Design review of a minibinder against a tick ELMO domain protein

One serine stands out at this site on the ELMO domain-containing protein of Ixodes ricinus: it sits in a loop, on a binding surface otherwise built mostly from helices.

Target sequence: MGLLGLDNLVFFASEHTEVARHVLSHSLHPEYGYSFAIVGINLTSLLYHLLVKGKLKSHIFNAVAERPQVEDFHKAYSYIFFEFDKFWLAEKPTDIMEFNRIRDKFEDKLVQMLEKDDCVFKLNVAVKKV

Starting minibinder, 74 residues: SLEILLYLLEVLVKALFAIYRKKMSSEDIKEIKKIVYRELREYVKVNGKPPINKEDEKIIEKRFDEEIKKLLNQ

Structure prediction before any mutation:
């Protein structure tokens, strides 16, 4: 379980390097940074929790081929990590003690997105792709 | 436990190596080491564990060097 979550982090850094570099840079910020690893572990748990509770049905229907694979989980993970980074910064936290509150708000946002029939957790970043 | 810290170290080194890949200078390796050690210390703190002792620090440092060497030889 923890091992899967950390494989997600390596996947994110390897497959979405420019986004991961951006997120890492934000995590290292002296005022509004966060622990890259601790957030990484928490987001794996969050996404896994949504999967087990059947909350990912819309995403799976829209974005996953006939049989879901571990790579599909890694891809959704990469999406939510980037979205969490944006969400954290937009909350303008005053200290790291707000992490649990912001994480819970973020989970609520994800659940609301997943309630839409057209929900897709796929990175569509400003990395220049054709 | 030390086992968890060594696994976390391995993952962080792999991820940071991927992020820094274009420029792998000695300064980049020092920066990666700094980030890895910061993350490990934060992990033990958040989990209410005692600070990493000197013997474990030696094992961690050796493992960091091994992981970096392995990735550089790819």
């Amino acid at each position: 379980m923890g091992l899967l979550g950390l494989d997600n982090l390596v996947f994110f850094a390897s497959e979405h390097t420019e986004v991961a570099r951006h997120v890492l840079s934000h995590s290292l910020h002296p005022e509004y940074g966060y622990s890259f690893a601790i957030v990484g572990i928490n987001l794996t748990s969050l996404l896994y929790h949504l999967l087990v509770k059947g909350k990912l049905k819309s995403h799976i229907f829209n974005a996953v081929a006939e049989r879901p694979q571990v790579e599909d989980f890694h891809k959704a993970y990469s999406y939510i990590f980037f979205e969490f980074d944006k969400f954290w910064l937009a909350e303008k936290p005053t200290d790291i003690m707000e992490f649990n509150r912001i994480r819970d708000k973020f989970e609520d946002k994800l659940v609301q997105m997943l309630e839409k029939d057209d929900c897709v957790f796929k990175l569509n970043v400003a990395v220049k792709k054709v | 436990s030390l086992e968890i810290l060594l696994y976390l170290l391995e993952v962080l080194v792999k991820a940071l190596f991927a992020i820094y890949r274009k420029k792998m200078s000695s300064e980049d390796i020092k920066e990666i080491k700094k980030i890895v050690y910061r993350e490990l210390r934060e992990y033990v703190k958040v989990n209410g564990k005692p600070p990493i002792n000197k013997e474990d620090e030696k094992i961690i440092e050796k493992r960091f060097d091994e992981e970096i060497k392995k990735l550089l030889n790819q």

All structures and binding outcomes here come from computed models of the complex, and none is measured.

At the start, binder helix 1 lays Tyr7 and Val11 against target Leu6, and Ile19 against target Ala13, Ala20, Arg21 and Leu24. On binder helix 2, Glu39 meets the target's loop serine, Ser35, while Glu42 and Val46 rest on target Ile38 and Tyr43 on target Ile41. Every mutation is in the binder and is judged against the current lead, the best design so far.

Round 1. Given valine in place of Glu39, the model would expect greatly diminished binding. The glutamate hydrogen-bonds to target Ser35 and the backbone of Phe36 and Ala37. Valine's side chain cannot make such bonds, a plausible cause, although the variant cannot be placed reliably on the target.

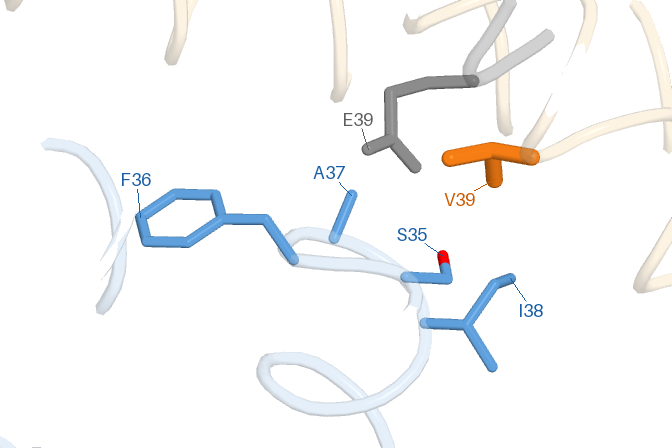
Valine (orange) in place of Glu39 (gray), with target Ser35, Phe36, Ala37 and Ile38 in blue. These views use one predicted model apiece and draw its polar contacts as dashes; the text counts only contacts that most of the models share.

Round 2. Engineered into the current lead, serine in place of Leu8 is predicted to loosen binding sharply. This helix 1 leucine only grazes target Leu6 and Ala37, and serine keeps just the Leu6 contact. So small a change does not explain the loss; leucine may support the binder's own fold.

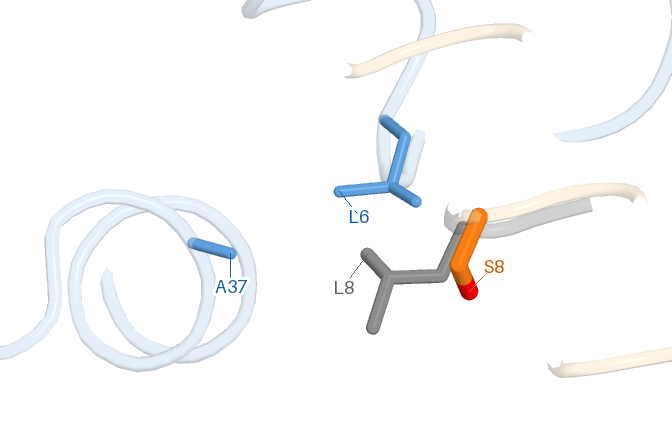
Serine in place of Leu8, beside target Leu6 and Ala37.

Round 3. The bottom line on serine in place of Glu39 and methionine in place of Tyr43 is that predicted binding is essentially unaffected. Serine gives up the glutamate's hydrogen bonds, while methionine still covers target Ile41. Binder Glu42 now bonds to target Ser35, which may compensate.

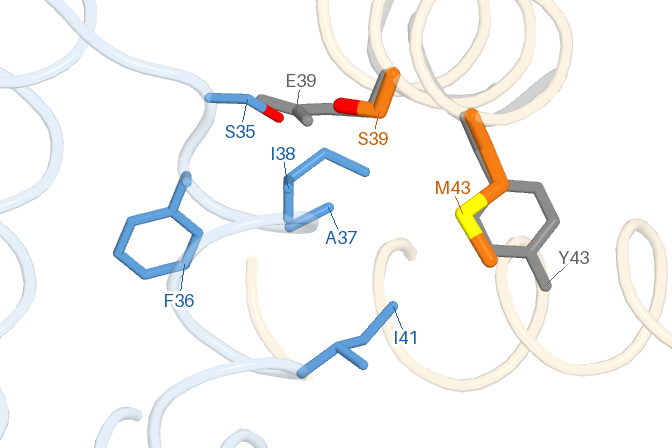
Serine in place of Glu39 and methionine in place of Tyr43, with target Ser35, Ala37 and Ile41.

Round 4. Checked in silico, phenylalanine in place of Tyr7 with arginine in place of Glu42 looks like a downgrade. Lacking the hydroxyl, position 7 loses its hydrogen bond to the backbone of target Leu3, and arginine only skims target Ile38. Binder Val11 and Lys14 also leave target Val10. Either mutation could be responsible.

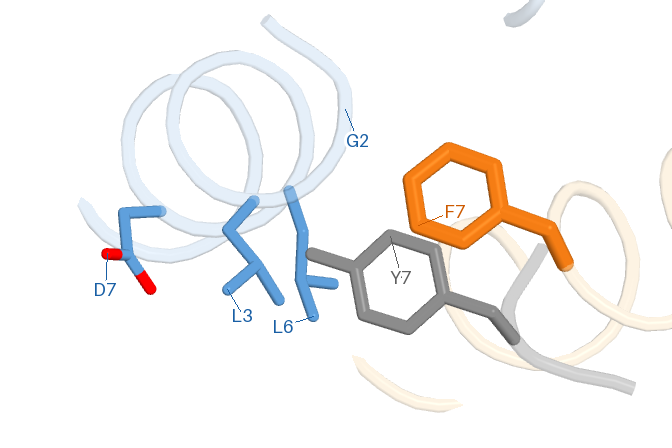
Phenylalanine in place of Tyr7, near target Gly2, Leu3 and Leu6.

Round 5. What tyrosine in place of Leu8 and phenylalanine in place of Ala15 do to modelled binding is weaken it greatly. Both helix 1 positions had only glancing contacts. Tyrosine now reaches target Ile41, and phenylalanine lies among target Leu9, Ala13, Ala20, Leu24 and Phe36. Binder Tyr7 loses its original partners, suggesting that the added bulk disturbs how the helix sits.

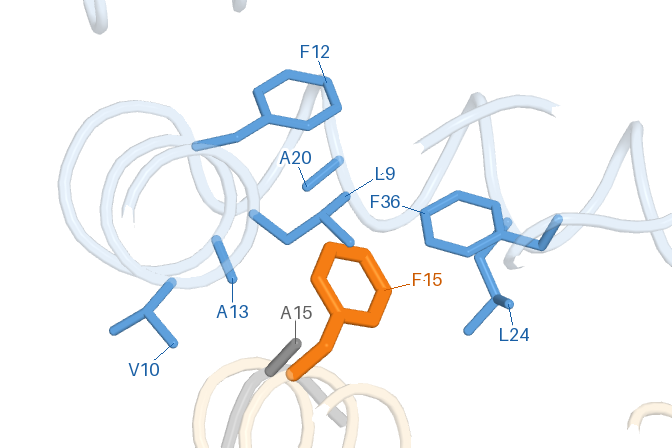
Phenylalanine in place of Ala15, among target Leu9, Ala13, Ala20, Leu24 and Phe36.

Round 6. Here is the call for leucine in place of Ala15 and isoleucine in place of Glu42: predicted binding is far down. Leucine reaches target Leu9 and Phe36, and position 42 moves from target Ile38 to Ser35. Binder Tyr7 loses target Leu6, and binder Val11 loses target Leu9 and Val10. Crowding at position 15 is again plausible, though not isolated.

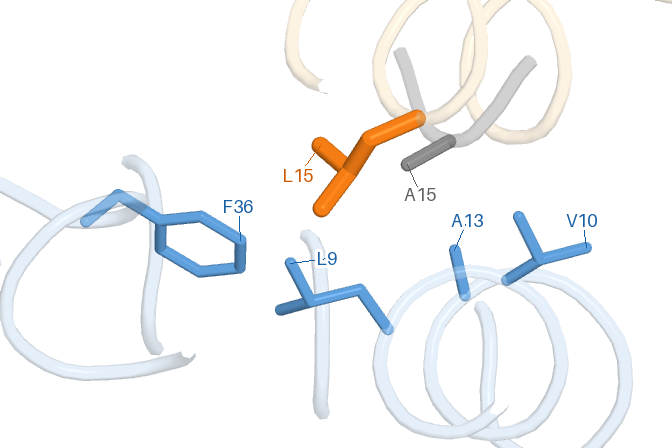
Leucine in place of Ala15, facing target Leu9, Val10, Ala13 and Phe36.

Round 7. Given proline in place of Tyr7 and tyrosine in place of Val46, the model would expect improved binding. Proline forfeits the hydrogen bond to target Leu3 and only brushes target Leu6, while tyrosine rests on target Ile38 as valine did. These contacts do not explain the gain, and neither mutation can be credited alone. Both are carried forward.

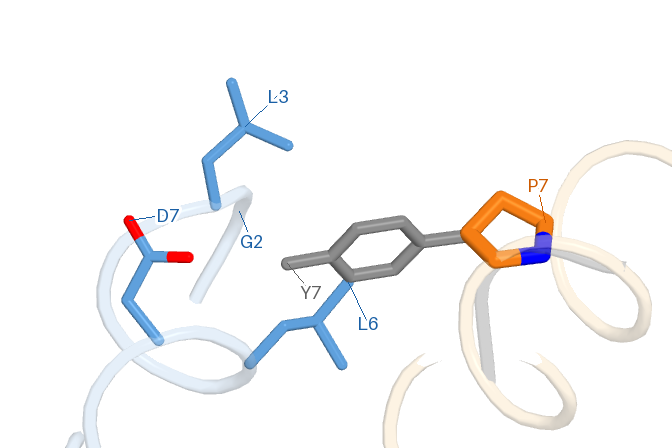
Proline in place of Tyr7, near target Leu3 and Leu6.

Round 8. Introduced into the current lead, lysine in place of Ile19 is expected to loosen binding severely. Isoleucine fills a largely nonpolar patch formed by target Ala13, Ala20, Arg21 and Leu24. A positive charge probably fits poorly there, especially beside arginine, but the model finds no dependable arrangement for this variant.

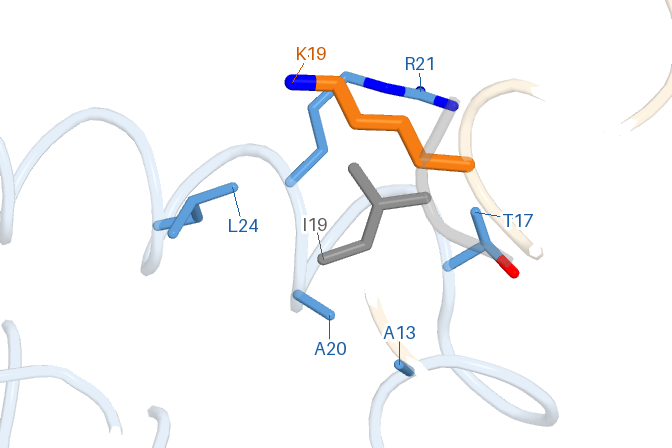
Lysine in place of Ile19, overlaid on the earlier design's pose, with target Ala13, Ala20, Arg21 and Leu24.

Round 9. The bottom line on phenylalanine in place of Tyr43 is little change in computed binding. Either ring lies against target Ile41, so the hydroxyl appears dispensable. The current lead keeps tyrosine.

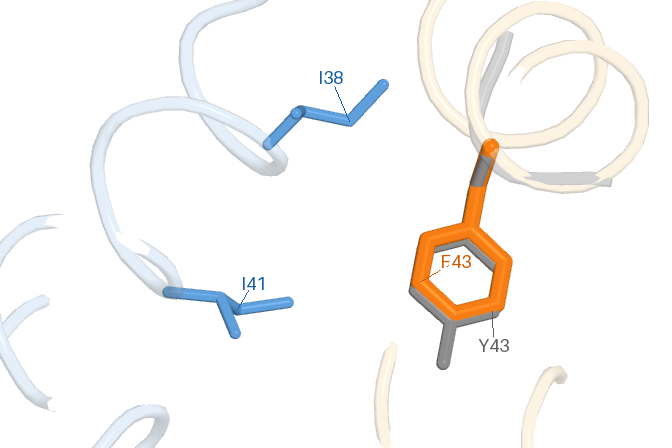
Phenylalanine in place of Tyr43, beside target Ile38 and Ile41.

Round 10. Checked in silico, tyrosine in place of Glu42 with isoleucine in place of Tyr43 looks like a wash. Tyrosine leans on target Ser35, which glutamate only grazed, and position 43 trades target Ile41 for Ile38, another nonpolar partner. Binder Arg38 gains a hydrogen bond to the backbone of target Ser27 without net benefit. Neither mutation is kept.

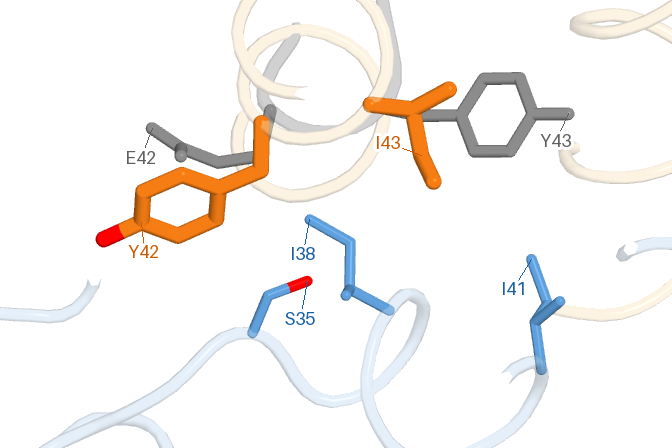
Tyrosine in place of Glu42 and isoleucine in place of Tyr43, with target Ser35, Ile38 and Ile41.

Round 11. What tryptophan in place of Leu8 and phenylalanine in place of Val11 do to predicted binding is weaken it. Tryptophan spreads over target Leu6, Ala37, Ile38 and Ile41, and position 11 exchanges target Leu9 for Asp7. Binder Glu39 and Tyr43 lose packing against target Ala37 and Ile41 respectively, so the large rings may crowd out helix 2.

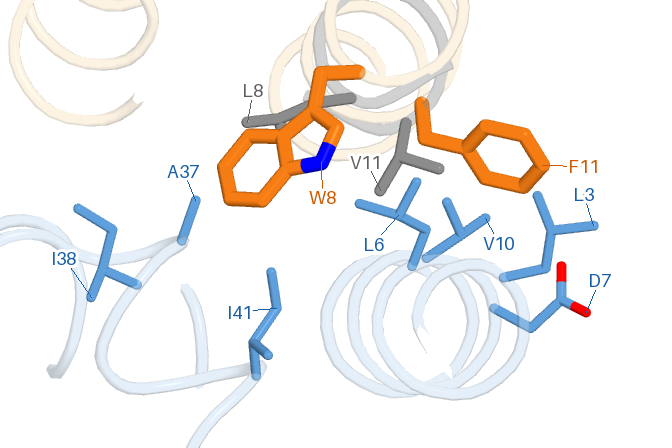
Tryptophan in place of Leu8 and phenylalanine in place of Val11, with target Leu6, Val10, Ala37 and Ile41.

Round 12. Here is the call for isoleucine in place of binder Leu6 and leucine in place of Glu42: modelled binding is flat. Position 6 has no lasting target contact either way. Leucine settles against target Ser35, and binder Arg38 bonds to the backbone of target Ser27 and Tyr34, to no evident advantage. The current lead stands.

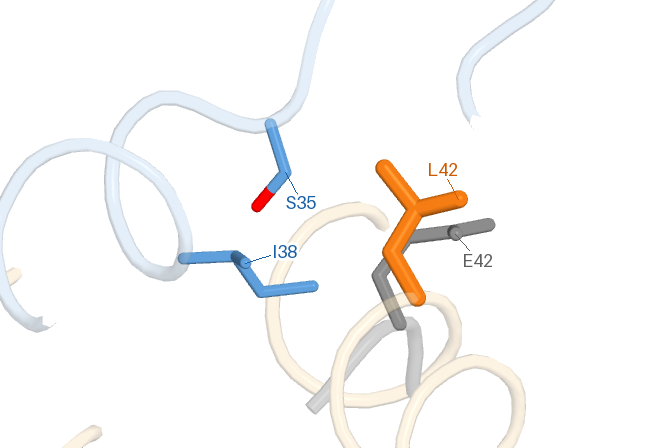
Leucine in place of Glu42, beside target Ser35 and Ile38.

Round 13. Given tyrosine in place of Glu39 and phenylalanine in place of Tyr43, the model would expect much diminished binding. No trustworthy bound structure emerges. Since the phenylalanine alone is neutral in round 9, the likely cause is the bulky ring replacing glutamate's hydrogen bonds around target Ser35.

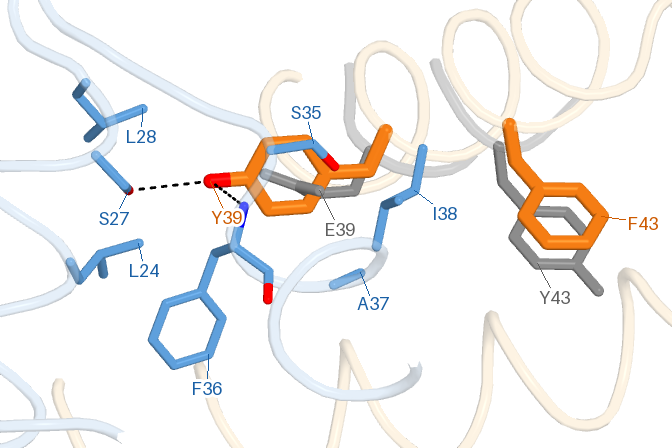
Tyrosine in place of Glu39 and phenylalanine in place of Tyr43, with target Ser35, Phe36, Ala37 and Ile38.

Round 14. Built into the current lead, threonine in place of Val11 is predicted to preserve binding. Similar in shape to valine, it keeps target Leu6 and Leu9 but lets go of Val10, suggesting that some polarity is tolerated here. It is not carried forward.

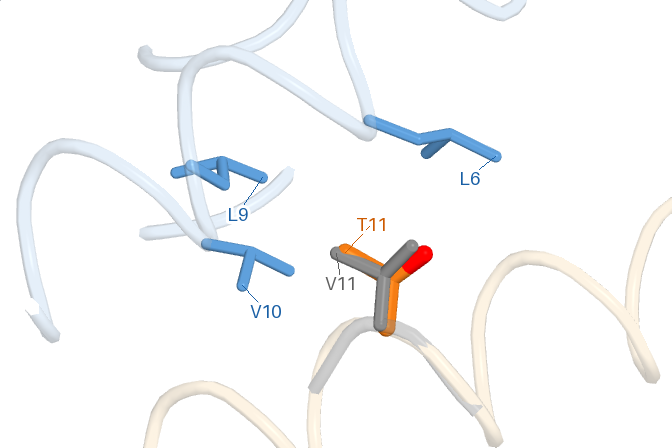
Threonine in place of Val11, facing target Leu6, Leu9 and Val10.

Round 15. The bottom line on alanine in place of Val11 is improved predicted binding. Alanine retains target Leu6 and gives up Leu9 and Val10, so contacts alone do not explain the gain. Its small size and stronger preference for helices may help helix 1 settle. The mutation joins the current lead.

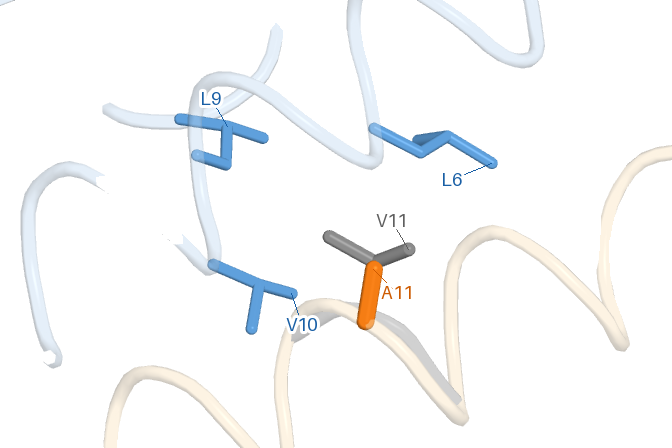
Alanine in place of Val11, facing target Leu6, Leu9 and Val10.

Round 16. Checked in silico, phenylalanine in place of Ile19 looks like a downgrade. The ring keeps isoleucine's partners and the backbone hydrogen bond to target Arg21, and adds target Thr17. However, target Leu24 loses binder Leu16 and meets binder Ile35 instead, hinting that the ring disrupts neighbouring packing.

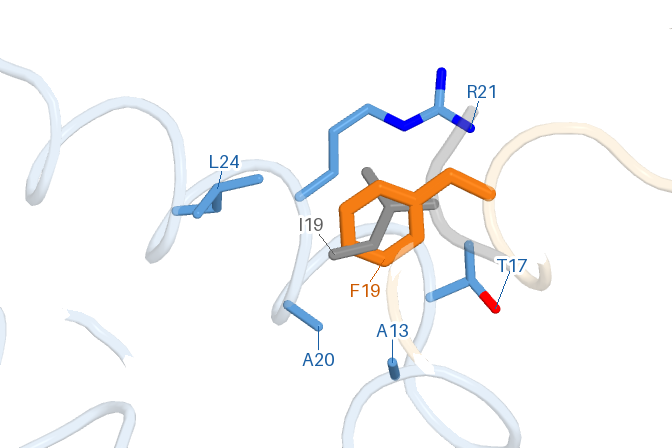
Phenylalanine in place of Ile19, among target Ala13, Thr17, Ala20, Arg21 and Leu24.

Round 17. What lysine in place of Ile19 and asparagine in place of Lys22 do to computed binding is weaken it drastically. Lysine retains only target Arg21, and the binder shifts, separating its Leu12 from target Ala37. Loop position 22 makes no persistent contact before or after. Together with round 8, this points to the lysine at position 19.

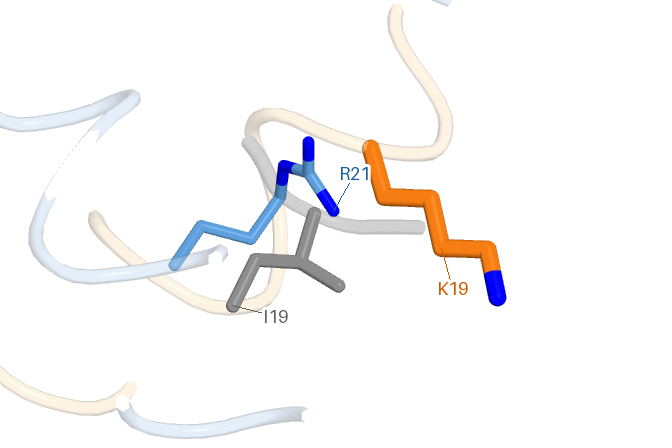
Lysine in place of Ile19 beside target Arg21, with the old binder overlaid on the new pose.

Round 18. Here is the call for tryptophan in place of Ala11: predicted binding is steeply down. Tryptophan keeps target Leu6 and extends to Leu3. Added contact does not account for the loss, but the position probably has too little room for so large a ring.

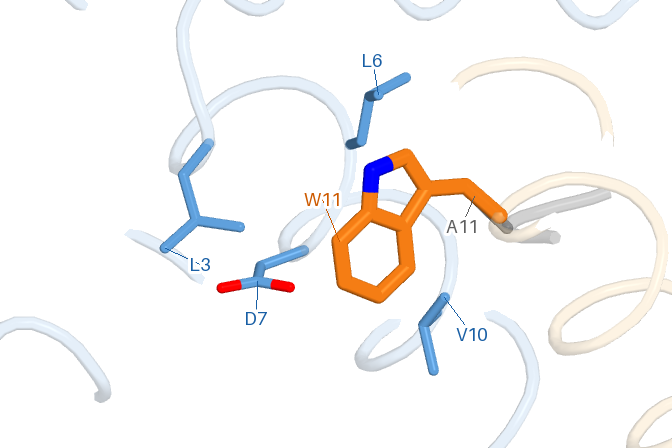
Tryptophan in place of Ala11, near target Leu3, Leu6, Asp7 and Val10.

The best design overall comes from round 15 and is predicted to bind better than the start, with a confidently modelled interface. It carries proline in place of Tyr7, alanine in place of Val11 and tyrosine in place of Val46.

Final sequence: SLEILLPLLEALVKALFAIYRKKMSSEDIKEIKKIVYRELREYVKYNGKPPINKEDEKIIEKRFDEEIKKLLNQ

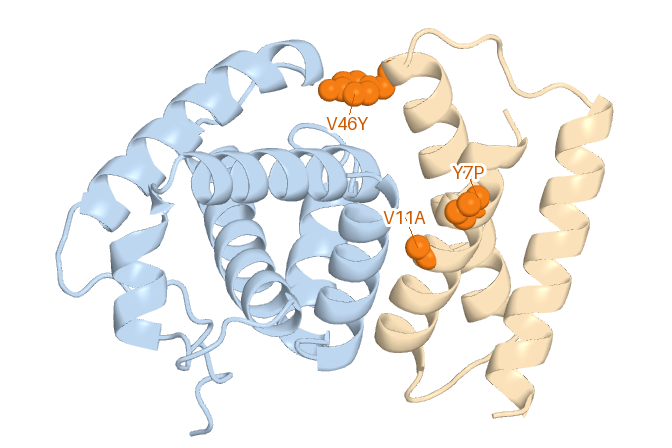
The final complex, with the target pale blue, the binder pale orange, and binder Pro7, Ala11 and Tyr46 as orange spheres.

The predictions favor a binder anchored by Ile19, a branched nonpolar side chain for the patch around target Ala20 and Leu24, and Glu39, a hydrogen-bond acceptor for target Ser35 and the adjoining backbone. Replacing that glutamate is tolerated only in the variant where binder Glu42 takes up the serine. Binder Leu12, Leu16 and Ile35 supply surrounding nonpolar contact.

They also favor alanine at binder position 11, leucine retained at 8, and Pro7 with Tyr46 as a pair. Position 43 accepts several hydrophobic side chains against target Ile38 or Ile41, and position 42 tolerates some variety. The changes to avoid are lysine or phenylalanine at 19, valine or tyrosine at 39, serine at 8, and large side chains at 11 and probably at 8 and 15, where extra contact repeatedly accompanies weaker predicted binding.